User: The target is D-alanine--poly(phosphoribitol) ligase subunit 2 from Alphaproteobacteria.

Target sequence: MTNYVQWLKGWFAERAPEIKLAPEENFFEQGAIDSFGVIELIEEIEENYSIRFSNEDFQDRRFSSIKGLGELLAEKSQP

Starting antibody Fv, numbered sequentially along each chain: VH: EVQLVESGGGLVQPGGSLRLSCAASGYSFSIYHANWVRQAPGKGLEWMGWIHSFLDETIYADSVKGRFTFSLDTSKSTAYLQMNSLRAEDTAVYYCARMRSGGLFGYWGQGTLVTVSS VL: DIQMTQSPSSLSASVGDRVTITCKASQNNNTSRAWYQQKPGKAPKALIYSTSNRFSGVPYRFSGSGSGTDFTLTISSLQPEDFATYYCQQHYGYLFTFGQGTKVEIK

In silico complex, binder last:
Amino acid sequence: MTNYVQWLKGWFAERAPEIKLAPEENFFEQGAIDSFGVIELIEEIEENYSIRFSNEDFQDRRFSSIKGLGELLAEKSQP
Amino acid sequence: EVQLVESGGGLVQPGGSLRLSCAASGYSFSIYHANWVRQAPGKGLEWMGWIHSFLDETIYADSVKGRFTFSLDTSKSTAYLQMNSLRAEDTAVYYCARMRSGGLFGYWGQGTLVTVSS
Amino acid sequence: DIQMTQSPSSLSASVGDRVTITCKASQNNNTSRAWYQQKPGKAPKALIYSTSNRFSGVPYRFSGSGSGTDFTLTISSLQPEDFATYYCQQHYGYLFTFGQGTKVEIK
């Protein structure tokens, strides 16, 4: 079972070490990620986990937090 | 295979307007950002700017600022380039491109030609 | 502003030759460095990203290197299909800049 939440925590800790980001906090509102960072995150996820995001995923409220995105990724990786 | 397809190019008179489109072809994938790059005949590549849907962020190169407008319709997986007050020097093949990690333009459309001439 | 200068502007070489194209940035910003190949009438294709990484499907004869402001693209053994124009690219902040291009002609 892939632990997407743990991977995401590591990703943000490396790129925004100054920001203590709770798993349920909106990482856009906290300033933990910018436009280039979003592209890097999406491309790393799609390549590393063979997941393809849709436009609906980017509008999903869960996309904006570590916990929510982890849940979304778990759903998209199921057969 | 993921492909970007530009459309909307053609012949237009100076002072005219034209709207270009960039859409996914063959496979559904999100267009949450777009880069526009143009190439005048016999010349090199010129980056024109980019737009991002999440942060409502749009950056224009100085050469097109004020005359061109980028937009995204994420529900249609389509990016748009609205060109106004066209000049002869805007004659070029216009490409859209998807940026990848590291700032690489990994995917390009085949381009659409805009000719601005009387 | 960061400027990208490629050299040479054109070159002629034979099949099997080792070809080196140089790109110099006006400032060291230590951000993404990329190389593209463009054939007449076609869109550019990505070759190299992050200075030395080959993009998917790129033959091993293409390699990139460099540091600071000086970057190179090397084709270790030129093939007939490598006749093209090559562009370097870098990105600094939100701005992208391409070199002027290097046309490679096969003798």
């Amino acid at each position: 079972m892939t632990n997407y939440v743990q991977w995401l925590k590591g990703w943000f800790a490396e790129r925004a070490p100054e920001i203590k980001l709770a798993p349920e906090e909106n990482f856009f509102e906290q300033g933990a990620i910018d436009s280039f960072g979003v592209i890097e995150l999406i491309e790393e996820i799609e390549e590393n986990y063979s997941i393809r995001f849709s436009n609906e995923d980017f509008q999903d409220r869960r996309f904006s937090s570590i916990k929510g995105l982890g849940e979304l990724l778990a759903e998209k990786s199921q057969p | 295979e993921v492909q970007l397809v530009e459309s909307g190019g053609g012949l237009v008179q100076p002072g005219g307007s034209l709207r270009l489109s960039c859409a996914a072809s063959g496979y559904s994938f999100s267009i949450y950002h777009a880069n526009w790059v143009r190439q005048a005949p016999g010349k090199g590549l010129e980056w024109m700017g980019w737009i991002h849907s999440f942060l409502d962020e749009t950056i224009y190169a100085d050469s097109v600022k004020g005359r061109f407008t980028f937009s995204l319709d994420t529900s249609k997986s389509t990016a748009y380039l609205q060109m106004n007050s066209l000049r002869a020097e805007d004659t070029a093949v216009y490409y859209c491109a998807r940026m990848r990690s590291g700032g690489l333009f990994g995917y390009w459309g085949q381009g659409t030609l805009v000719t601005v001439s009387s | 502003d960061i400027q990208m200068t490629q050299s040479p502007s054109s070159l002629s070489a034979s099949v099997g030759d080792r070809v080196t194209i140089t790109c110099k940035a006006s400032q060291n910003n230590n951000t993404s460095r990329a190389w593209y190949q463009q054939k007449p009438g076609k869109a550019p294709k990505a070759l190299i990203y992050s200075t030395s990484n080959r993009f998917s499907g790129v033959p091993y004869r293409f390699s990139g290197s460099g540091s600071g402001t000086d970057f190179t693209l090397t084709i270790s053994s030129l093939q007939p299909e490598d006749f093209a124009t090559y562009y370097c690219q870098q990105h600094y902040g939100y701005l992208f800049t391409f070199g002027q291009g290097t046309k490679v002609e096969i003798k």

All structures and outcomes here are computed, not measured.

Would alanine in place of heavy Glu57, with serine in place of heavy Gly102, hurt the predicted grip on the target?

Model: Yes, it is predicted to weaken binding. In the starting design, heavy Glu57 hydrogen-bonds to target Ser35, which alanine's side chain cannot do, and heavy Gly102 grazes target Glu40. The variant has no reliable pose, and either replacement could be responsible. The start remains the template, meaning the best design so far.

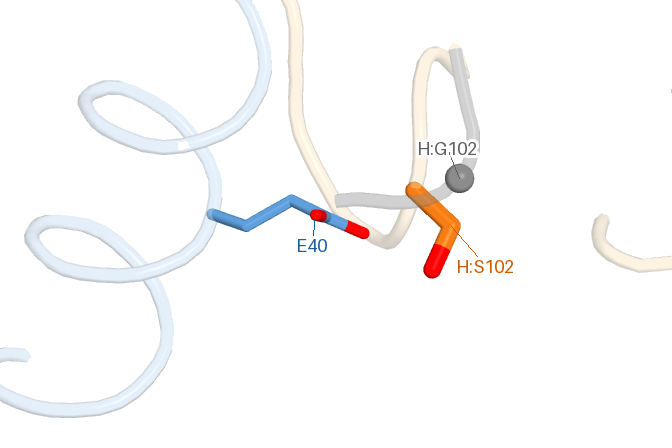
Serine in place of heavy Gly102 near target Glu40, overlaid on the template's pose, with old side chains gray, new ones orange and target residues blue. The close-ups each come from a single predicted structure, whose polar contacts are dashed; the text counts only contacts that most of the models share.

User: How does histidine in place of heavy Phe54 compare with the template in predicted affinity?

Model: It falls short, so the template stays. Heavy Phe54 rests against a hydrophobic cluster of target Phe28, Val38, Phe58 and Phe63. Histidine is smaller and more polar, probably a poor match for that surface, and the variant's placement is uncertain.

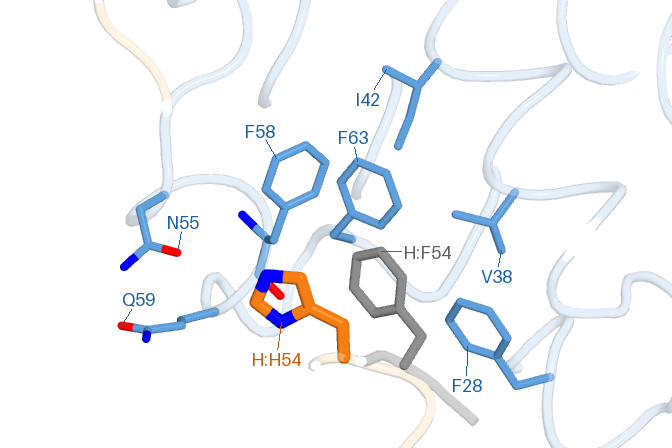
Histidine in place of heavy Phe54, with target residues including Phe28, Val38, Phe58 and Phe63.

User: Would you keep or drop arginine in place of heavy Glu57?

Model: Drop it; predicted binding suffers. Glutamate accepts a hydrogen bond from target Ser35, whereas arginine is longer, positive and a donor. No dependable pose emerges, but this step changes only heavy position 57, suggesting that the glutamate's contribution matters.

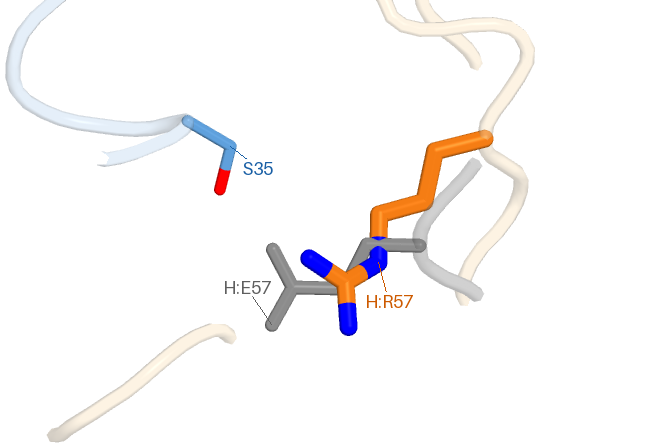
Arginine in place of heavy Glu57, beside target Ser35.

User: With tyrosine in place of heavy Phe54, which is predicted to bind more tightly, variant or template?

Model: The template, which stays. Tyrosine keeps the ring but adds a hydroxyl, and the complex is no longer modelled with confidence. The hydrophobic cluster on the target may offer that group neither room nor a hydrogen-bond partner.

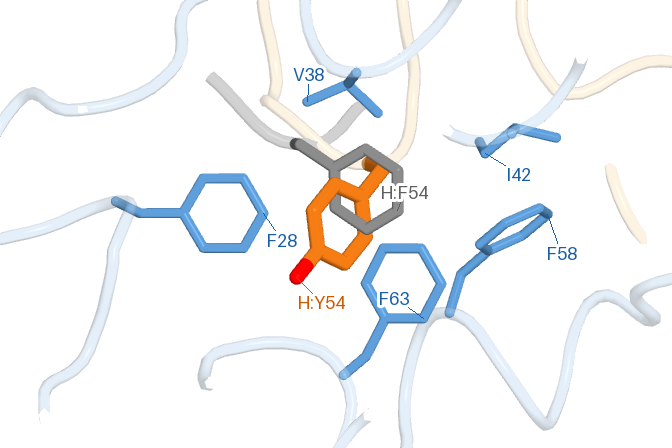
Tyrosine in place of heavy Phe54, with target Phe28, Val38, Ile42, Phe58 and Phe63.

User: Would proline in place of heavy Arg100 change the predicted binding?

Model: Yes, it is expected to bind more weakly, and is dropped. Heavy Arg100, in CDR-H3, lies against target Glu43 and forms a salt bridge with it. Proline removes the charge and constrains the backbone. Either could hurt, and the variant's pose is too uncertain to tell which.

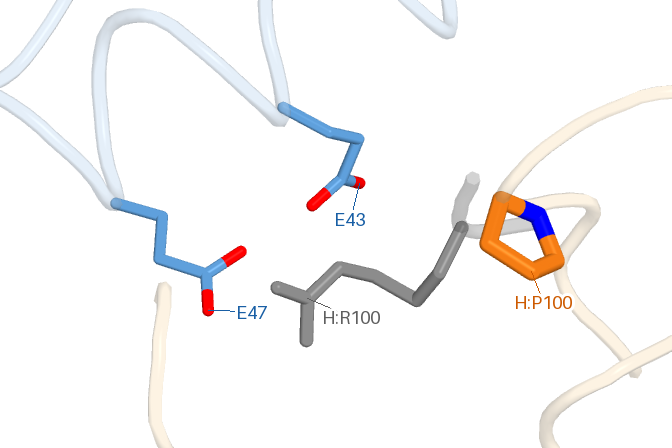
Proline in place of heavy Arg100, with target Glu43 and Glu47.

User: Should we expect improvement from aspartate in place of heavy Phe54 and glycine in place of heavy Ser101?

Model: No, expect a decline, so the template is unchanged. Heavy Ser101 only brushes target Glu40 and Glu43, while aspartate brings a charge to the hydrophobic cluster. Given the earlier steps at heavy position 54, aspartate is the likelier cause, though the pairing and the lack of a credible pose leave that open.

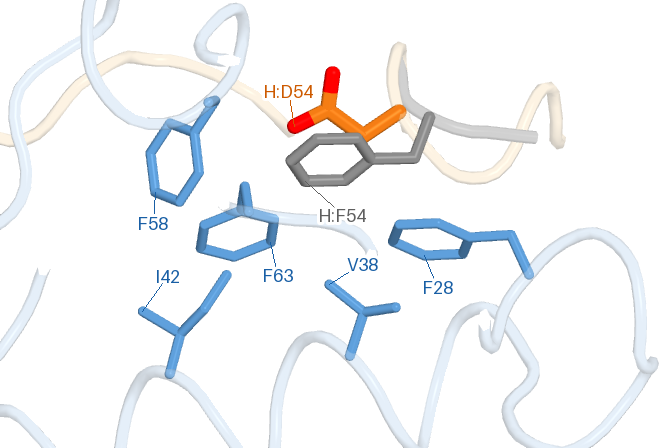
Aspartate in place of heavy Phe54, overlaid on the template's pose, with target Phe28, Val38, Ile42, Phe58 and Phe63.

User: Would threonine in place of heavy His33 hurt the modelled grip?

Model: No, predicted binding holds about steady, and the template stays. Histidine packs against target Ile39, which the smaller threonine scarcely reaches. Heavy Tyr32 loses its hydrogen bond and heavy Arg98 its salt bridge to target Glu43. Meanwhile, heavy Phe29 gains contact with target Ile39 and Ile42, and heavy Tyr27 with target Arg52, perhaps offsetting the losses.

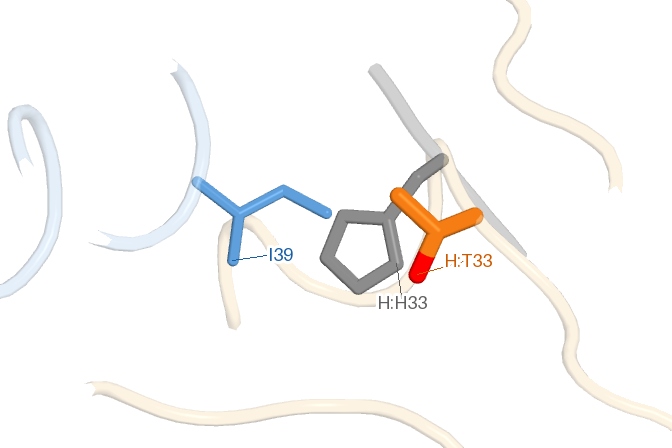
Threonine in place of heavy His33, beside target Ile39.

User: How does phenylalanine in place of heavy His33 compare in predicted affinity?

Model: It outperforms the template and takes over that role. The larger, nonpolar ring keeps target Ile39 and also reaches Val38. Heavy Phe29 now meets target Ile42 and Phe58, and heavy Tyr27 meets target Arg52. However, heavy Tyr32 lets go of target Ile42 and Glu43, and heavy Trp50 of target Phe36. The benefit may come from this rearrangement as much as from the ring.

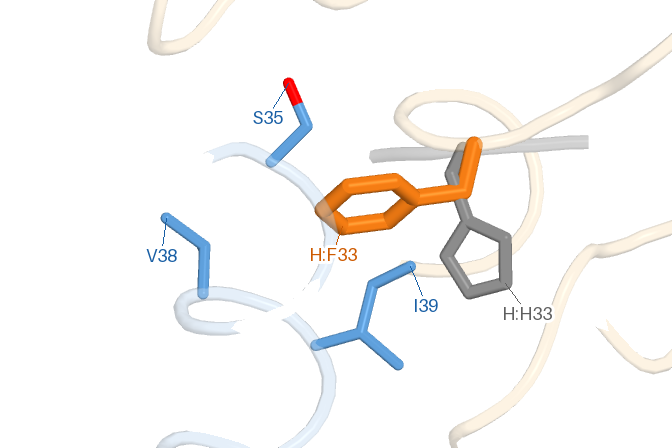
Phenylalanine in place of heavy His33, with target Ser35, Val38 and Ile39.

User: Would you keep asparagine in place of heavy Ser101 together with arginine in place of heavy Gly103?

Model: Drop them; modelled binding suffers. In this template, heavy Ser101 hydrogen-bonds to target Glu43 through both side chain and backbone, and heavy Gly103 lightly touches target Phe36. A bulky arginine might crowd the loop, but the variant cannot be placed reliably, and the two effects cannot be separated.

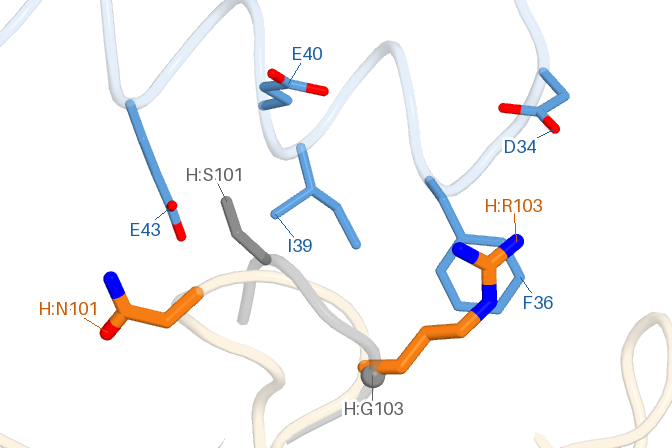
Asparagine in place of heavy Ser101 and arginine in place of heavy Gly103, overlaid on the template's pose, with target residues including Phe36, Glu40 and Glu43.

User: Which is predicted to bind more tightly, the template or a variant with serine in place of heavy Met99?

Model: The template, by a wide margin, so methionine stays. Its long, flexible, nonpolar side chain lies against target Phe36 and Ile39. Serine is short and polar, probably leaving that surface uncovered, and no convincing pose remains.

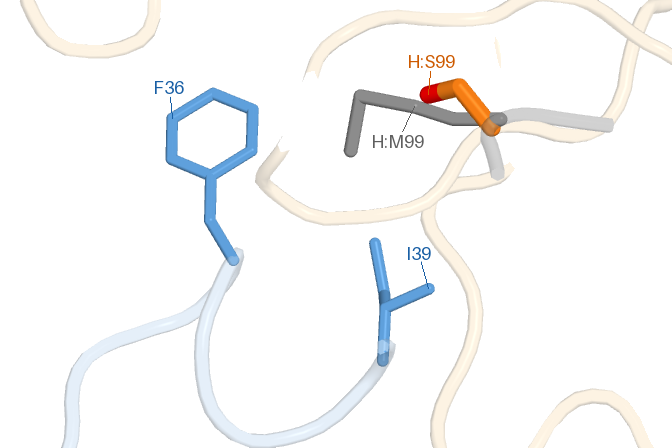
Serine in place of heavy Met99, overlaid on the template's pose, with target Phe36 and Ile39.

User: Would phenylalanine in place of heavy Leu55, with lysine in place of heavy Ser101, alter the predicted binding?

Model: Yes, it is predicted to bind more strongly, and becomes the template. Phenylalanine retains leucine's contacts with target Phe28, Asp34 and Ser35 and adds Val38. Lysine gives up serine's hydrogen bonds to target Glu43 and lies against Glu40, bringing positive charge to an acidic stretch. Both plausibly help, but neither can be credited alone. The gain comes despite heavy Tyr27 and His52 losing hydrogen bonds to target Glu46 and Ser35, respectively, and heavy Phe54 leaving target Ile42.

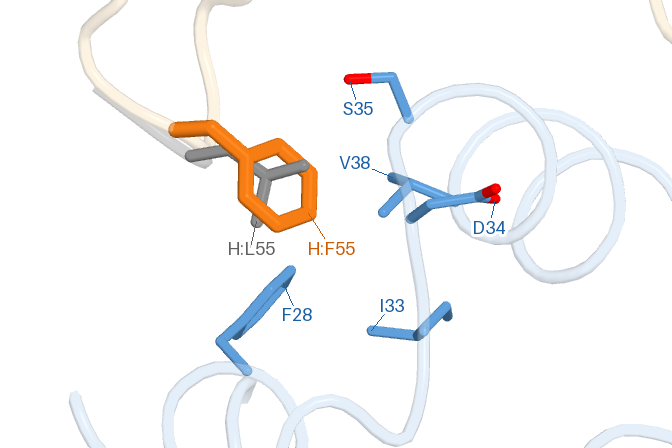
Phenylalanine in place of heavy Leu55, with target Phe28, Ile33, Asp34, Ser35 and Val38.

User: Should we expect improvement from leucine in place of heavy Tyr32 and valine in place of light His91?

Model: No, expect a decline; neither is carried forward. Heavy position 32 touches target Phe58 both before and after, as light position 91 does target Phe36. Both replacements remove an aromatic ring beside a target phenylalanine, but the contacts themselves do not explain the result.

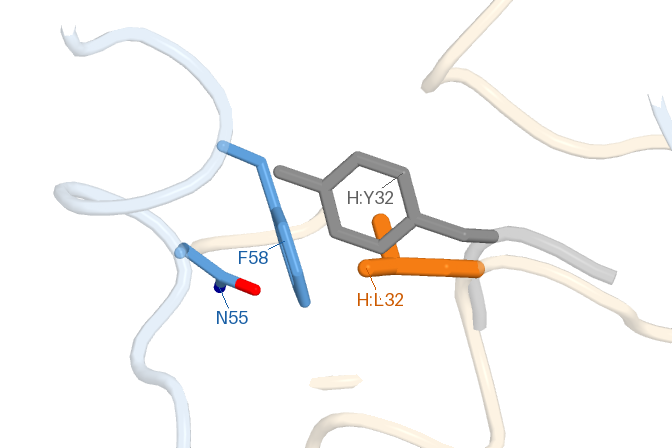
Leucine in place of heavy Tyr32, with target Asn55 and Phe58.

User: Would proline in place of heavy Ser28 hurt the predicted grip?

Model: No, it is predicted to improve it, giving a new template. Serine's hydrogen bond to target Asn55 gives way to proline's packing against target Ser54, Asn55 and Phe58. The backbone of heavy Ser30 now hydrogen-bonds to target Asn55, heavy Ile31 reaches target Val38, and heavy Tyr32 regains its bond to target Glu43. Proline's rigidity may hold CDR-H1 in a shape that suits this surface.

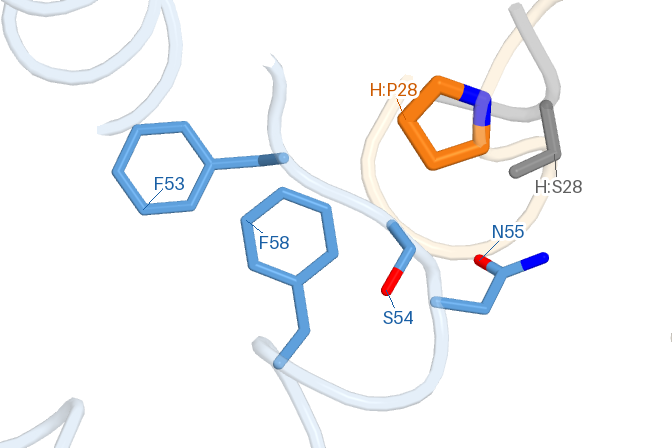
Proline in place of heavy Ser28, with target Phe53, Ser54, Asn55 and Phe58.

User: How does histidine in place of heavy Phe33 compare with the template in predicted affinity?

Model: It comes out ahead and becomes the template, restoring the starting residue. By now, phenylalanine packs against target Ser35, Phe36 and Ile39. Histidine keeps those contacts and adds a hydrogen bond to target Ser35, which it lacks in the starting design. The intervening replacements may have repositioned the ring so that its polarity becomes useful.

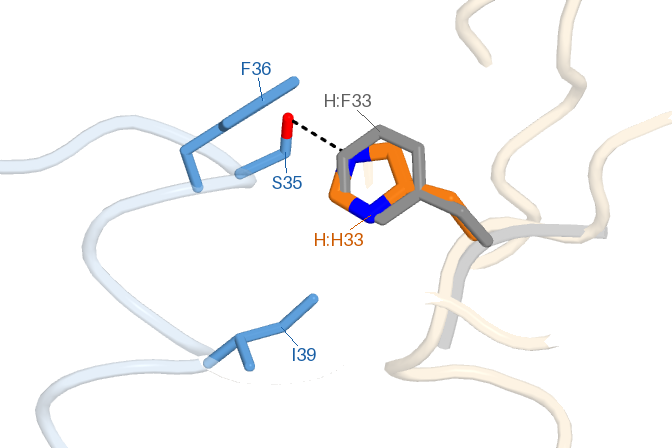
Histidine in place of heavy Phe33, with target Ser35, Phe36 and Ile39.

User: Would you keep leucine in place of heavy Ile31 together with phenylalanine in place of heavy Gly102?

Model: Drop them; predicted binding suffers. Leucine keeps target Ile42 and Phe58 but loses Val38. Glycine's backbone hydrogen bond to target Glu40 disappears, with phenylalanine only skimming that residue, and heavy Pro28 loses target Phe58. Altered branching or added bulk could each disturb the fit, and this step does not distinguish them.

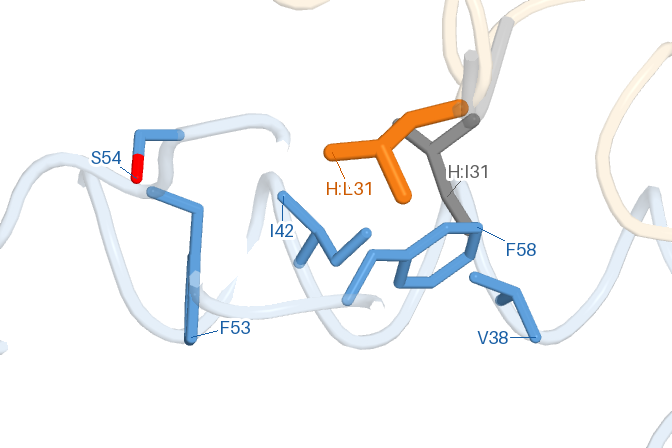
Leucine in place of heavy Ile31, with target Val38, Ile42, Phe53, Ser54 and Phe58.

User: Which design is best overall?

Model: The one with proline in place of heavy Ser28, phenylalanine in place of heavy Leu55 and lysine in place of heavy Ser101. It has a confidently modelled interface and is predicted to bind far better than the start.

Final sequence: VH: EVQLVESGGGLVQPGGSLRLSCAASGYPFSIYHANWVRQAPGKGLEWMGWIHSFFDETIYADSVKGRFTFSLDTSKSTAYLQMNSLRAEDTAVYYCARMRKGGLFGYWGQGTLVTVSS VL: DIQMTQSPSSLSASVGDRVTITCKASQNNNTSRAWYQQKPGKAPKALIYSTSNRFSGVPYRFSGSGSGTDFTLTISSLQPEDFATYYCQQHYGYLFTFGQGTKVEIK

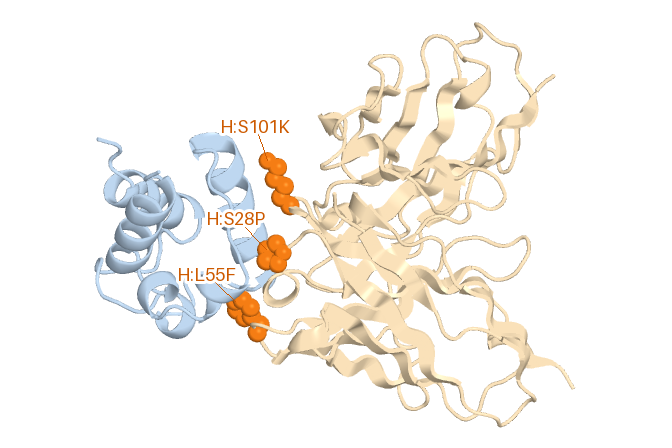
The whole final complex, with the target pale blue, the binder pale orange and side chains that differ from the start as orange spheres.

User: What does this target want from a binder?

Model: The predictions favor nonpolar coverage of its hydrophobic face. Heavy Phe54 and Phe55, with heavy Ile31, cover target Phe28, Val38, Ile42, Phe58 and Phe63. Heavy Met99 and Trp50, with light Tyr94 and Phe96, surround target Phe36. Heavy Pro28 fits beside target Asn55, while its neighbors supply hydrogen bonds.

They also favor polar partners for target Ser35, namely heavy Glu57 and, in the final setting, heavy His33. Positive side chains suit the acidic stretch, where heavy Arg98, Arg100 and Lys101 form salt bridges with target Glu43 or Glu47.

They argue against polar groups at heavy 54, arginine at heavy 57, proline at heavy 100 and especially serine at heavy 99. Keeping heavy Gly102 and Gly103 small and heavy Tyr32 and light His91 aromatic also looks prudent, though that evidence comes only from paired replacements.